A lysine marks this site on human calsequestrin-2, one of several that project from a short helix of an otherwise acidic protein. The binder is a nanobody, and its variants are ranked here one round at a time. All structures and outcomes are computed, and none has been confirmed by experiment.

Target sequence: LNFPTYDGKDRVVSLSEKNFKQVLKKYDLLCLYYHEPVSSDKVTQKQFQLKEIVLELVAQVLEHKAIGFVMVDAKKEAKLAKKLGFDEEGSLYILKGDRTIEFDGEFAADVLVEFLLDLIEDPVEIISSKLEVQAFERIEDYIKLIGFFKSEDSEYYKAFEEAAEHFQPYIKFFATFDKGVAKKLSLKMNEVDFYEPFMDEPIAIPNKPYTEEELVEFVKEHQRPTLRRLRPEEMFETWEDDLNGIHIVAFAEKSDPDGYEFLEILKQVARDNTDNPDLSILWIDPDDFPLLVAYWEKTFKIDLFRPQIGVVNVTDADSVWMEIPDDDDLPTAEELEDWIEDVLSGKIN

Starting nanobody: QVQLQESGGGLVQAGGSLRLSCTTSGFKIDHHAFSWFRQAPGEEREFVGAISWSGSTTDYADSVKGRFTISRDNAKNTFYLQMNSLKTEDTAVYYCAKSRYRFFDWTPSEYDYWGQGTQVTVSS

The predicted pose of the binder on its target:
């Protein structure tokens, strides 16, 4: 990702009791860094300065958007932090309208820019043409939903839009008001289809029409796909969503021919095993995490730019990796399934 | 239509306990801060305590610290005031209030929706 050089202009505002109401009113979207007290310790000062520079760079890149960038000192502004409901020093909070979103992803300029850009978009993307249907269908690595409604004024569309706001920007919500589009997607009036990543067929959400609560509950119950891509903007939340203290982790670099082929094999394994509630493979494209490559290679003792699959203990980061020789063909779907079965049964720890 | 309704008030002896509830409708409480205020006859409304949108931070008036606890149950659209070790000076009408903003404040003017109030009477 190509970023401009930071121009040195101060765009991040320090919040205080005196200015916070004015600043909060000025922006519909506010990126707020609730930072630890800045001490005289040089290590702590340097760590703060690095994060401040990231925020200033993000503010520069997004200067033309109506997004505010602010910080709150946890000690100097303890009363303000209490009023705002901040309890975890070092966290980023995104204030959008009445919502407060705790950012649980990598503190990196490119990650934050993309996250904020996704948040300023409408929570539901309207599809009205055949070309837009084709674009929707090409999205395979996100959870996505699509519904057919009479109009934007429909109470059922409004419930759908409110559900979308709950999951924005992590889950993609689409809607159409066009009967031709609905026919192409086999959607009935007020019906919503749920697409798990990499699957051939959606799930029609039962018992239409829906309330917002029913949609939110359904999506929450289906948030752990059989194969999911680890994304920088939610990586810590995803990592917390383990199964029995482990993650099955697969490294596949999509831009590399072997990684692409391995990912296609992983997709087949996921499709054939989507009925197994104990299986969720976490796909990591190392190109998404350039700042973490060295750390992960050291921690796992593997080459991240080769096809890899392993099991990682979430408590201590101990890991075991399947042997995939450099000079041989990639594992078959059956070989992966056998290895996964050994992991799930406890033969491999 | 935003609505707040207090319940759980009544007569209690000094040293006793009482739990007030504030049931809400017409909005999702999980994005909002709330406060309890109280008003004795002839007095201004007095801040009792507040809870942040996430429930992660609370604040209390000095007169009730250690005795009162605010909590929330977002699934039930309700927040609570647990009052222990009650004193006769706690006698008042108790109001729940929704902040004008996403954050809480100690000042009644910062609240745009109020319940009708519930009477708490502490006898000696």
């Amino acid at each position: 990702l190509n970023f401009p050089t930071y121009d040195g202009k101060d765009r991040v505002v320090s919040l205080s009791e005196k200015n916070f109401k004015q600043v909060l009113k000025k922006y519909d979207l506010l990126c707020l860094y609730y930072h630890e007290p800045v001490s005289s310790d040089k290590v702590t000062q340097k760590q703060f300065q690095l994060k401040e520079i990231v925020l200033e760079l993000v503010a520069q890149v997004l200067e033309h958007k109506a997004i505010g960038f602010v910080m709150v000192d946890a000690k100097k502004e303890a009363k303000l932090a209490k009023k705002l409901g901040f309890d975890e020093e070092g966290s980023l909070y995104i204030l959008k309208g009445d919502r407060t979103i705790e950012f649980d992803g990598e503190f990196a300029a490119d990650v934050l820019v993309e996250f904020l850009l996704d948040l300023i978009e409408d929570p539901v993307e309207i599809i009205s043409s055949k070309l837009e249907v084709q674009a929707f269908e090409r999205i395979e690595d996100y959870i996505k939903l699509i519904g057919f409604f009479k109009s934007e004024d429909s109470e059922y569309y409004k419930a759908f839009e409110e559900a979308a706001e709950h999951f924005q920007p992590y889950i993609k919500f689409f809607a159409t008001f066009d009967k031709g589009v609905a026919k192409k997607l086999s959607l009935k009036m007020n019906e919503v289809d749920f697409y798990e990543p990499f699957m051939d067929e959606p799930i029609a959400i039962p018992n239409k029409p829906y309330t917002e609560e029913e949609l939110v509950e359904f999506v929450k119950e289906h948030q752990r796909p059989t194969l999911r891509r680890l994304r920088p903007e939610e990586m810590f939340e995803t990592w917390e969503d383990d199964l029995n203290g482990i993650h099955i982790v697969a490294f596949a670099e999509k831009s590399d021919p072997d990684g692409y082929e391995f990912l296609e094999i992983l997709k087949q394994v996921a499709r054939d095993n989507t009925d197994n509630p104990d299986l969720s493979i976490l796909w990591i494209d190392p190109d998404d995490f350039p700042l973490l490559v060295a750390y992960w290679e050291k921690t796992f003792k593997i080459d991240l730019f080769r096809p890899q699959i392993g099991v990682v203990n979430v408590t201590d980061a101990d890991s075991v990796w399947m042997e995939i020789p450099d000079d041989d063909d990639l594992p078959t779907a059956e070989e992966l399934e056998d290895w996964i079965e050994d992991v799930l049964s406890g033969k491999i720890n | 239509q935003v609505q707040l309704q207090e319940s759980g008030g009544g007569l209690v002896q000094a040293g006793g306990s009482l739990r007030l509830s504030c049931t809400t409708s017409g909005f999702k409480i999980d994005h909002h801060a709330f406060s309890w205020f109280r008003q004795a006859p002839g007095e201004e409304r007095e801040f009792v305590g507040a809870i942040s949108w996430s429930g992660s931070t609370t604040d209390y008036a000095d007169s009730v610290k250690g005795r009162f606890t605010i909590s929330r149950d977002n699934a039930k659209n309700t927040f609570y005031l647990q009052m222990n070790s009650l004193k006769t000076e706690d006698t008042a009408v108790y109001y729940c209030a929704k902040s004008r903003y996403r954050f809480f404040d100690w000042t009644p003017s910062e609240y745009d929706y109020w319940g009708q109030g519930t009477q708490v009477t502490v006898s000696s």

That lysine is the target's Lys83, with residues numbered sequentially along each chain and no antibody scheme applied. Each round alters the parent, meaning the best design so far, and is judged against it.

## Round 1: position 59

Problem: Asp59Trp replaces a small acid in the binder's CDR2 loop with a bulky aromatic residue. How does the variant fare?

Solution: The change is expected to hurt. Neither design settles into a reliable pose on the target, so contacts cannot explain the difference. The starting design remains the parent.

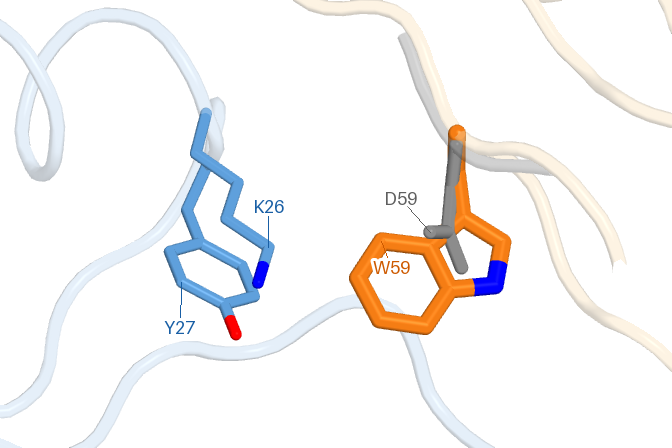
Asp59Trp, with the old binder laid onto the new pose, showing the old side chain in gray, the new one in orange and target Lys26 and Tyr27 in blue. Each close-up shows one of several predicted models, with close polar atoms joined by dashes; the description keeps to bonds found in a majority of the models.

## Round 2: position 106

Problem: What follows from Trp106Tyr, an exchange of aromatic residues in CDR3?

Solution: The predicted effect is positive and large, and the variant becomes the parent. Where the Trp106 design has no dependable placement, Tyr106 rests against target Lys79 and Lys83, a helical turn apart. Lysines have long hydrocarbon stems on which a ring can lie. The smaller tyrosine may fit these stems better, though there is no trustworthy earlier pose for comparison.

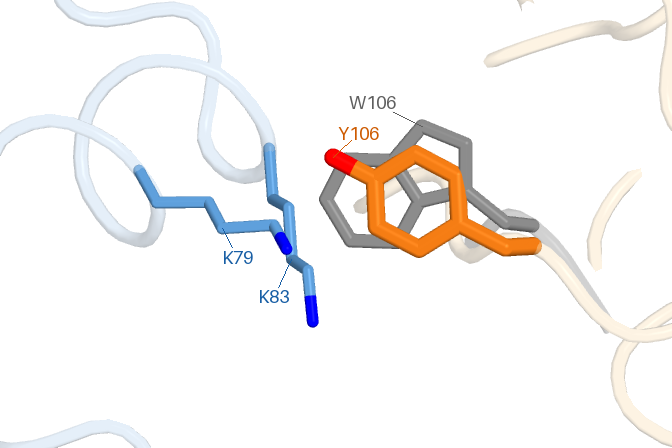
Trp106Tyr beside target Lys79 and Lys83.

## Round 3: positions 31 and 59

Problem: His31Lys/Asp59Glu puts a positive charge in CDR1 and lengthens the acid in CDR2. What is the combined effect?

Solution: The pair is predicted to impair binding and is dropped. Binder His31 lies against target Asp98 and Arg99, whereas Lys31 forms a salt bridge with Asp98 but leaves Arg99. Glu59 keeps the salt bridge that Asp59 makes with target Lys82.

Elsewhere, CDR2 rearranges its contacts along the target loop from Gly85 to Asp87, and binder Arg102 loses its packing and backbone hydrogen bond with Asp98. Lys31 may compete with Arg102 there, but neither change can be blamed alone.

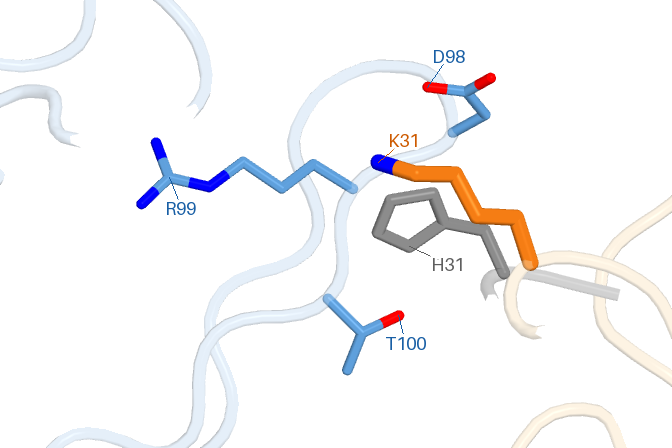
His31Lys with target Asp98, Arg99 and Thr100.

## Round 4: position 31

Problem: How does His31Asn, which places a neutral amide in CDR1, compare with the parent?

Solution: It is predicted to make little difference, so His31 stays. Asn31 still touches target Asp98 and hydrogen-bonds to its backbone, but gives up the contact with Arg99. Binder Ser54 also gains a hydrogen bond to the backbone of target Gly85. The gains and the loss plausibly cancel.

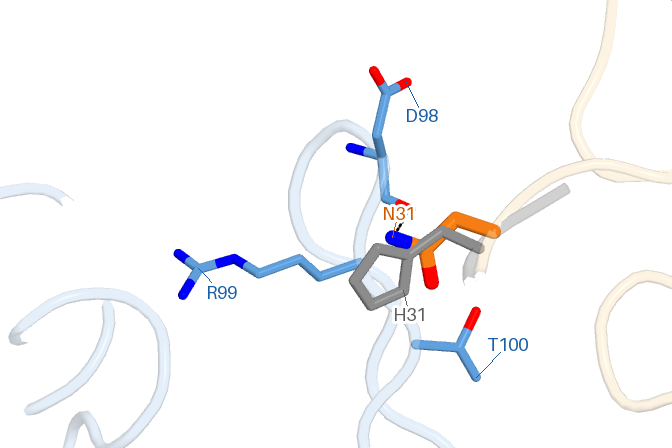
His31Asn near target Asp98, Arg99 and Thr100.

## Round 5: positions 28 and 59

Problem: Lys28Thr/Asp59Glu removes a charge from CDR1 while extending the CDR2 acid. What happens?

Solution: The predicted effect is negative, and the parent stands. Binder Lys28 forms a salt bridge with target Glu212, while the short, neutral Thr28 only grazes Glu213. Position 59 remains paired with target Lys82. New hydrogen bonds appear elsewhere, but binder Arg102 loses its bond to the backbone of target Arg99, and binder Phe103 leaves target Lys83.

The missing salt bridge is a reasonable suspect. However, Asp59Glu is also present in round 3 and could contribute to both results.

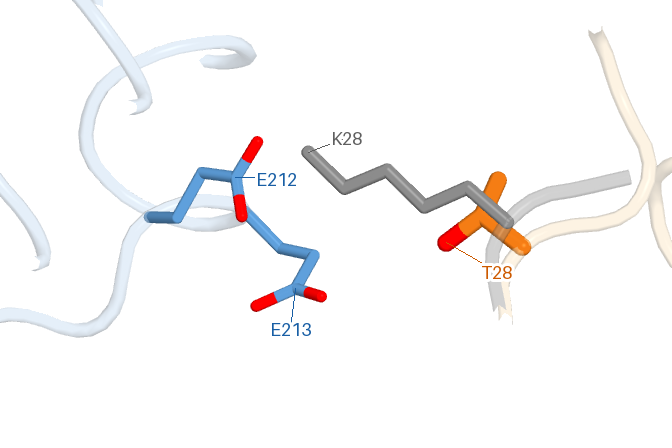
Lys28Thr with target Glu212 and Glu213.

## Round 6: positions 31 and 103

Problem: His31Arg/Phe103Tyr brings an arginine to CDR1 and a hydroxyl to a CDR3 ring. How does this pair rank?

Solution: It is predicted to improve binding, and both changes enter the parent. Arg31 preserves histidine's packing against target Asp98 and Arg99 and adds salt bridges to Asp98 and Glu165, although it sits near the like charge of Arg99. Tyr103 occupies the same helical patch as Phe103, formed by target Phe20, Lys21, Leu24, Lys83 and Leu84.

In CDR2, Ser54 takes over from Ser56 in bonding to the backbone of target Gly85, Ser56 bonds to target Asp87, and Asp59 loses its salt bridge. The new charge pairs offer a plausible explanation, but the credit cannot be divided between the changes.

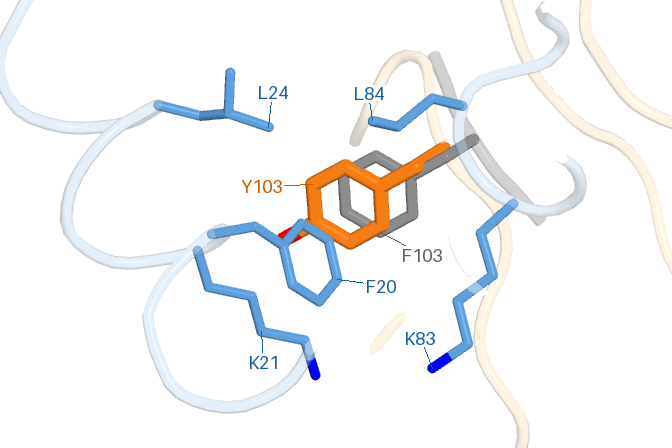
Phe103Tyr among target Phe20, Lys21, Leu24, Lys83 and Leu84.

## Round 7: position 101

Problem: Tyr101Val trades a CDR3 ring for a small branched side chain. What is the result?

Solution: The change is predicted to be harmless but brings no advantage, and it is not kept. Tyr101 leans on target Lys25, whereas Val101 makes no consistent contact. Also lost are the salt bridge from binder Arg31 to target Glu165 and some CDR2 packing against target Gly85 and Asp87. These contacts appear to be dispensable.

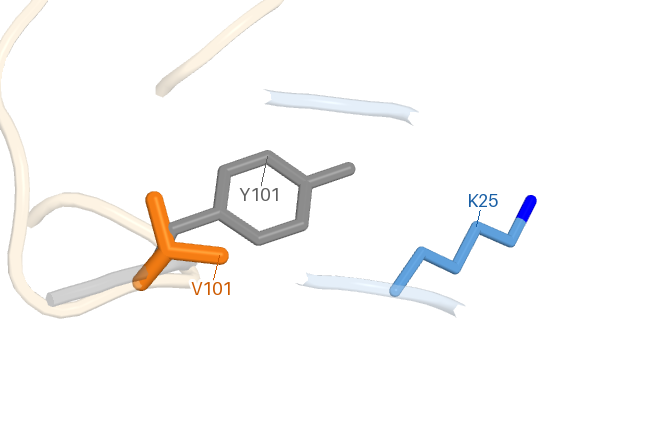
Tyr101Val next to target Lys25.

## Round 8: position 32

Problem: What does His32Lys do, placing another positive charge beside Arg31 in CDR1?

Solution: It is expected to hurt and is set aside. Both histidine and lysine merely brush target Asp98. The Glu165 bridge and the CDR2 packing disappear just as in round 7, where the ranking holds, so those losses are a poor explanation. Binder Lys28 now approaches target Arg99, which suggests that too much positive charge may be gathering here.

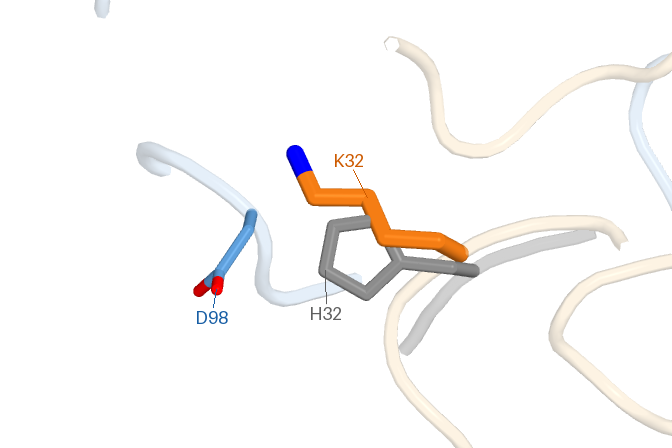
His32Lys with target Asp98.

## Round 9: position 32

Problem: His32Trp puts a large ring at the same CDR1 position. How does it compare?

Solution: The predicted effect is about neutral, leaving the parent unchanged. Trp32 makes fuller contact with target Asp98 than histidine does. Meanwhile, binder Arg31 loses touch with target Arg99 and Glu165, and binder Arg102 no longer bonds to the Arg99 backbone. The ring may gain about as much as it costs its neighbours.

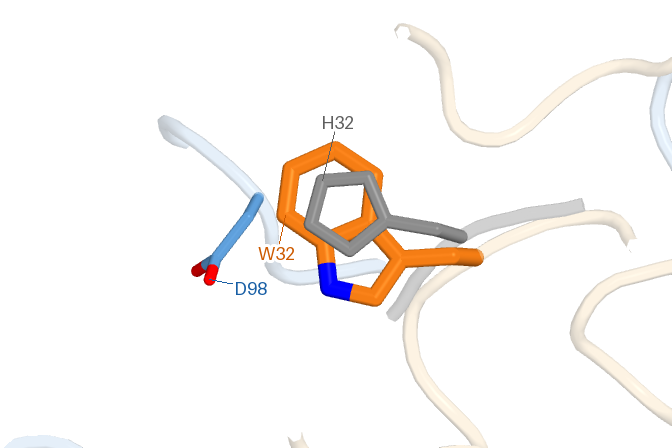
His32Trp beside target Asp98.

## Round 10: positions 59 and 103

Problem: Asp59Ser/Tyr103Phe removes a CDR2 charge and a CDR3 hydroxyl. What is the outcome?

Solution: The pair is predicted to be very harmful and is rejected. Asp59 only skims target Lys79 and Lys82 in this parent, and Ser59 skims Lys82 alone. Phe103 retains most of its patch but loses target Lys83. Hydrogen bonds shift too: some form, while those from binder Ser56 to target Asp87 and from binder Arg102 to the backbone of target Arg99 vanish.

These modest differences do not account well for so large a drop. The acid's attraction to nearby lysines, the hydroxyl or both may matter.

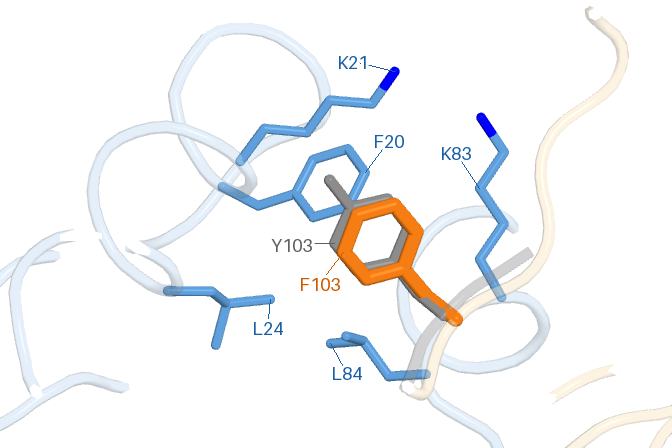
Tyr103Phe with target Phe20, Lys21, Leu24, Lys83 and Leu84.

## Round 11: position 32

Problem: How does the design respond to His32Tyr, which gives CDR1 a ring tipped with a hydroxyl?

Solution: The change is expected to help slightly and is carried forward. Where histidine hardly reaches target Asp98, Tyr32 both packs against it and hydrogen-bonds to it, although binder Trp53 loses contact with target Gly85. Since tryptophan supplies packing without a net gain, the hydrogen bond is the likelier source of the benefit.

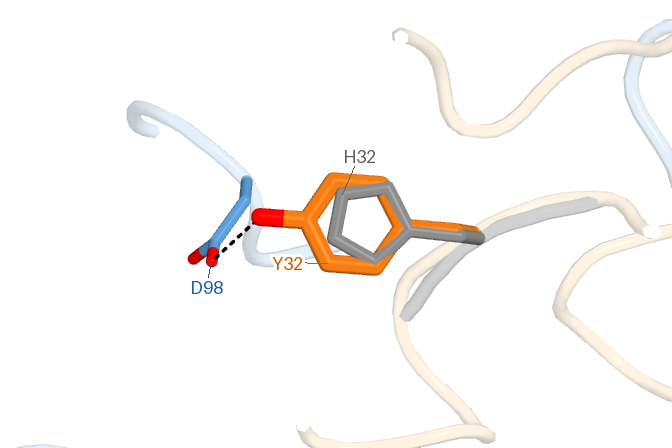
His32Tyr and target Asp98.

## Round 12: position 104

Problem: Phe104Tyr adds a hydroxyl to another CDR3 ring. What effect does it have?

Solution: Predicted binding is essentially unchanged, and Phe104 stays. Either ring lies across target Lys82 and Lys83. The backbone hydrogen bond between binder residue 104 and Lys83 is lost, as is Asp59's packing on Lys82, while the backbone of binder Thr58 gains a bond to Lys82. The hydroxyl finds no evident partner.

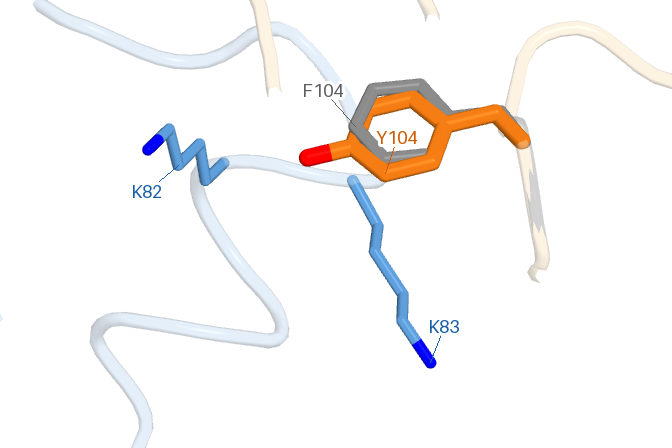
Phe104Tyr with target Lys82 and Lys83.

## Round 13: position 104

Problem: What if Phe104Gln replaces that ring with a flexible amide?

Solution: This is predicted to impair binding, so the parent is retained. Gln104 keeps the backbone hydrogen bond and packing with target Lys83 but no longer covers Lys82. Binder Asp105 loses its salt bridge to Lys83, and binder Thr57 loses packing, even as Thr58 and Asp59 gain polar contacts with Lys82. Together with round 12, this suggests that a ring spanning both lysines matters more than the backbone bond.

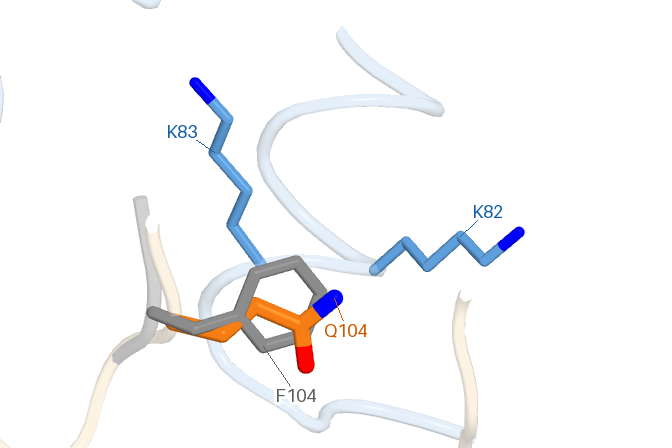
Phe104Gln beside target Lys82 and Lys83.

## Round 14: position 102

Problem: Arg102Tyr exchanges a charged CDR3 residue for an aromatic one. Where does it rank?

Solution: The predicted effect is probably negative, and Arg102 is kept. The arginine lies against target Leu95 and hydrogen-bonds to Thr100 and the backbones of Gly97 and Arg99. Tyr102 touches target Leu24, Leu84 and Leu95 but makes none of those bonds. Extra hydrophobic contact may not repay the loss of a side chain able to engage several parts of the loop at once.

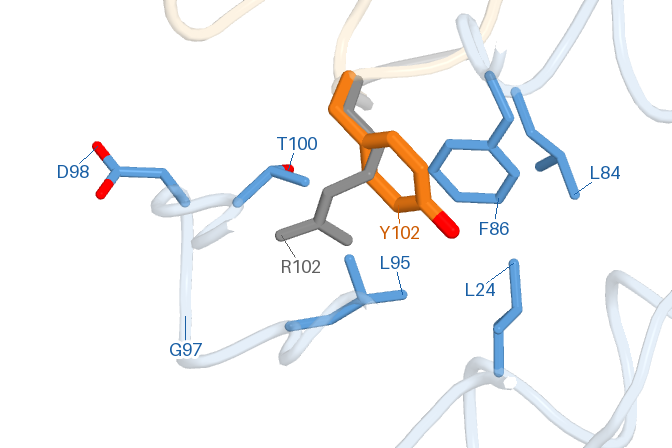
Arg102Tyr amid target Leu24, Leu84, Phe86, Leu95, Gly97, Asp98 and Thr100.

## What the target wants

The best design is the parent from round 11. It carries His31Arg/His32Tyr/Phe103Tyr/Trp106Tyr, ranks far above the start and has a confidently predicted interface.

Final sequence: QVQLQESGGGLVQAGGSLRLSCTTSGFKIDRYAFSWFRQAPGEEREFVGAISWSGSTTDYADSVKGRFTISRDNAKNTFYLQMNSLKTEDTAVYYCAKSRYRYFDYTPSEYDYWGQGTQVTVSS

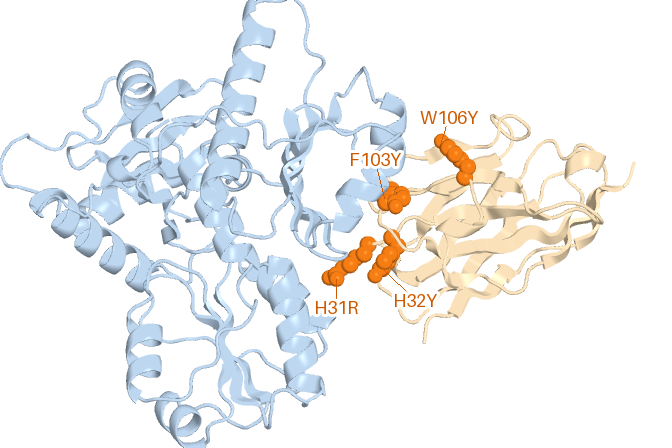
The final complex, with the target in pale blue, the binder in pale orange and the side chains that differ from the start as orange spheres.

The predictions favor a CDR3 that lays aromatic rings on the target's helices: Tyr106 on Lys79 and Lys83, phenylalanine or tyrosine at 104 across Lys82 and Lys83, and Tyr103 against Phe20, Lys21, Leu24 and Leu84. Tyr106 gives the largest gain from a single change. Binder acids, untested here, complement the lysine charges, with Asp105 pairing with target Lys21 and Lys83, and Glu110 with Lys21.

At the target's loops, the predictions favor polar partners. Binder Arg102 bonds along Gly97 to Thr100, binder Arg31 and Tyr32 converge on Asp98, and CDR2 follows the stretch from Lys82 to Asp87 through Trp53, Ser54, Ser56 and Thr57. Binder Lys28, paired with target Glu212, and Asp59, beside target Lys82, seem worth keeping, although the evidence comes mostly from paired changes. Position 101 tolerates valine.

In the binder, the predictions argue against tryptophan at 59 or 106, lysine at 32, glutamine at 104, the combination Asp59Ser/Tyr103Phe and probably tyrosine at 102.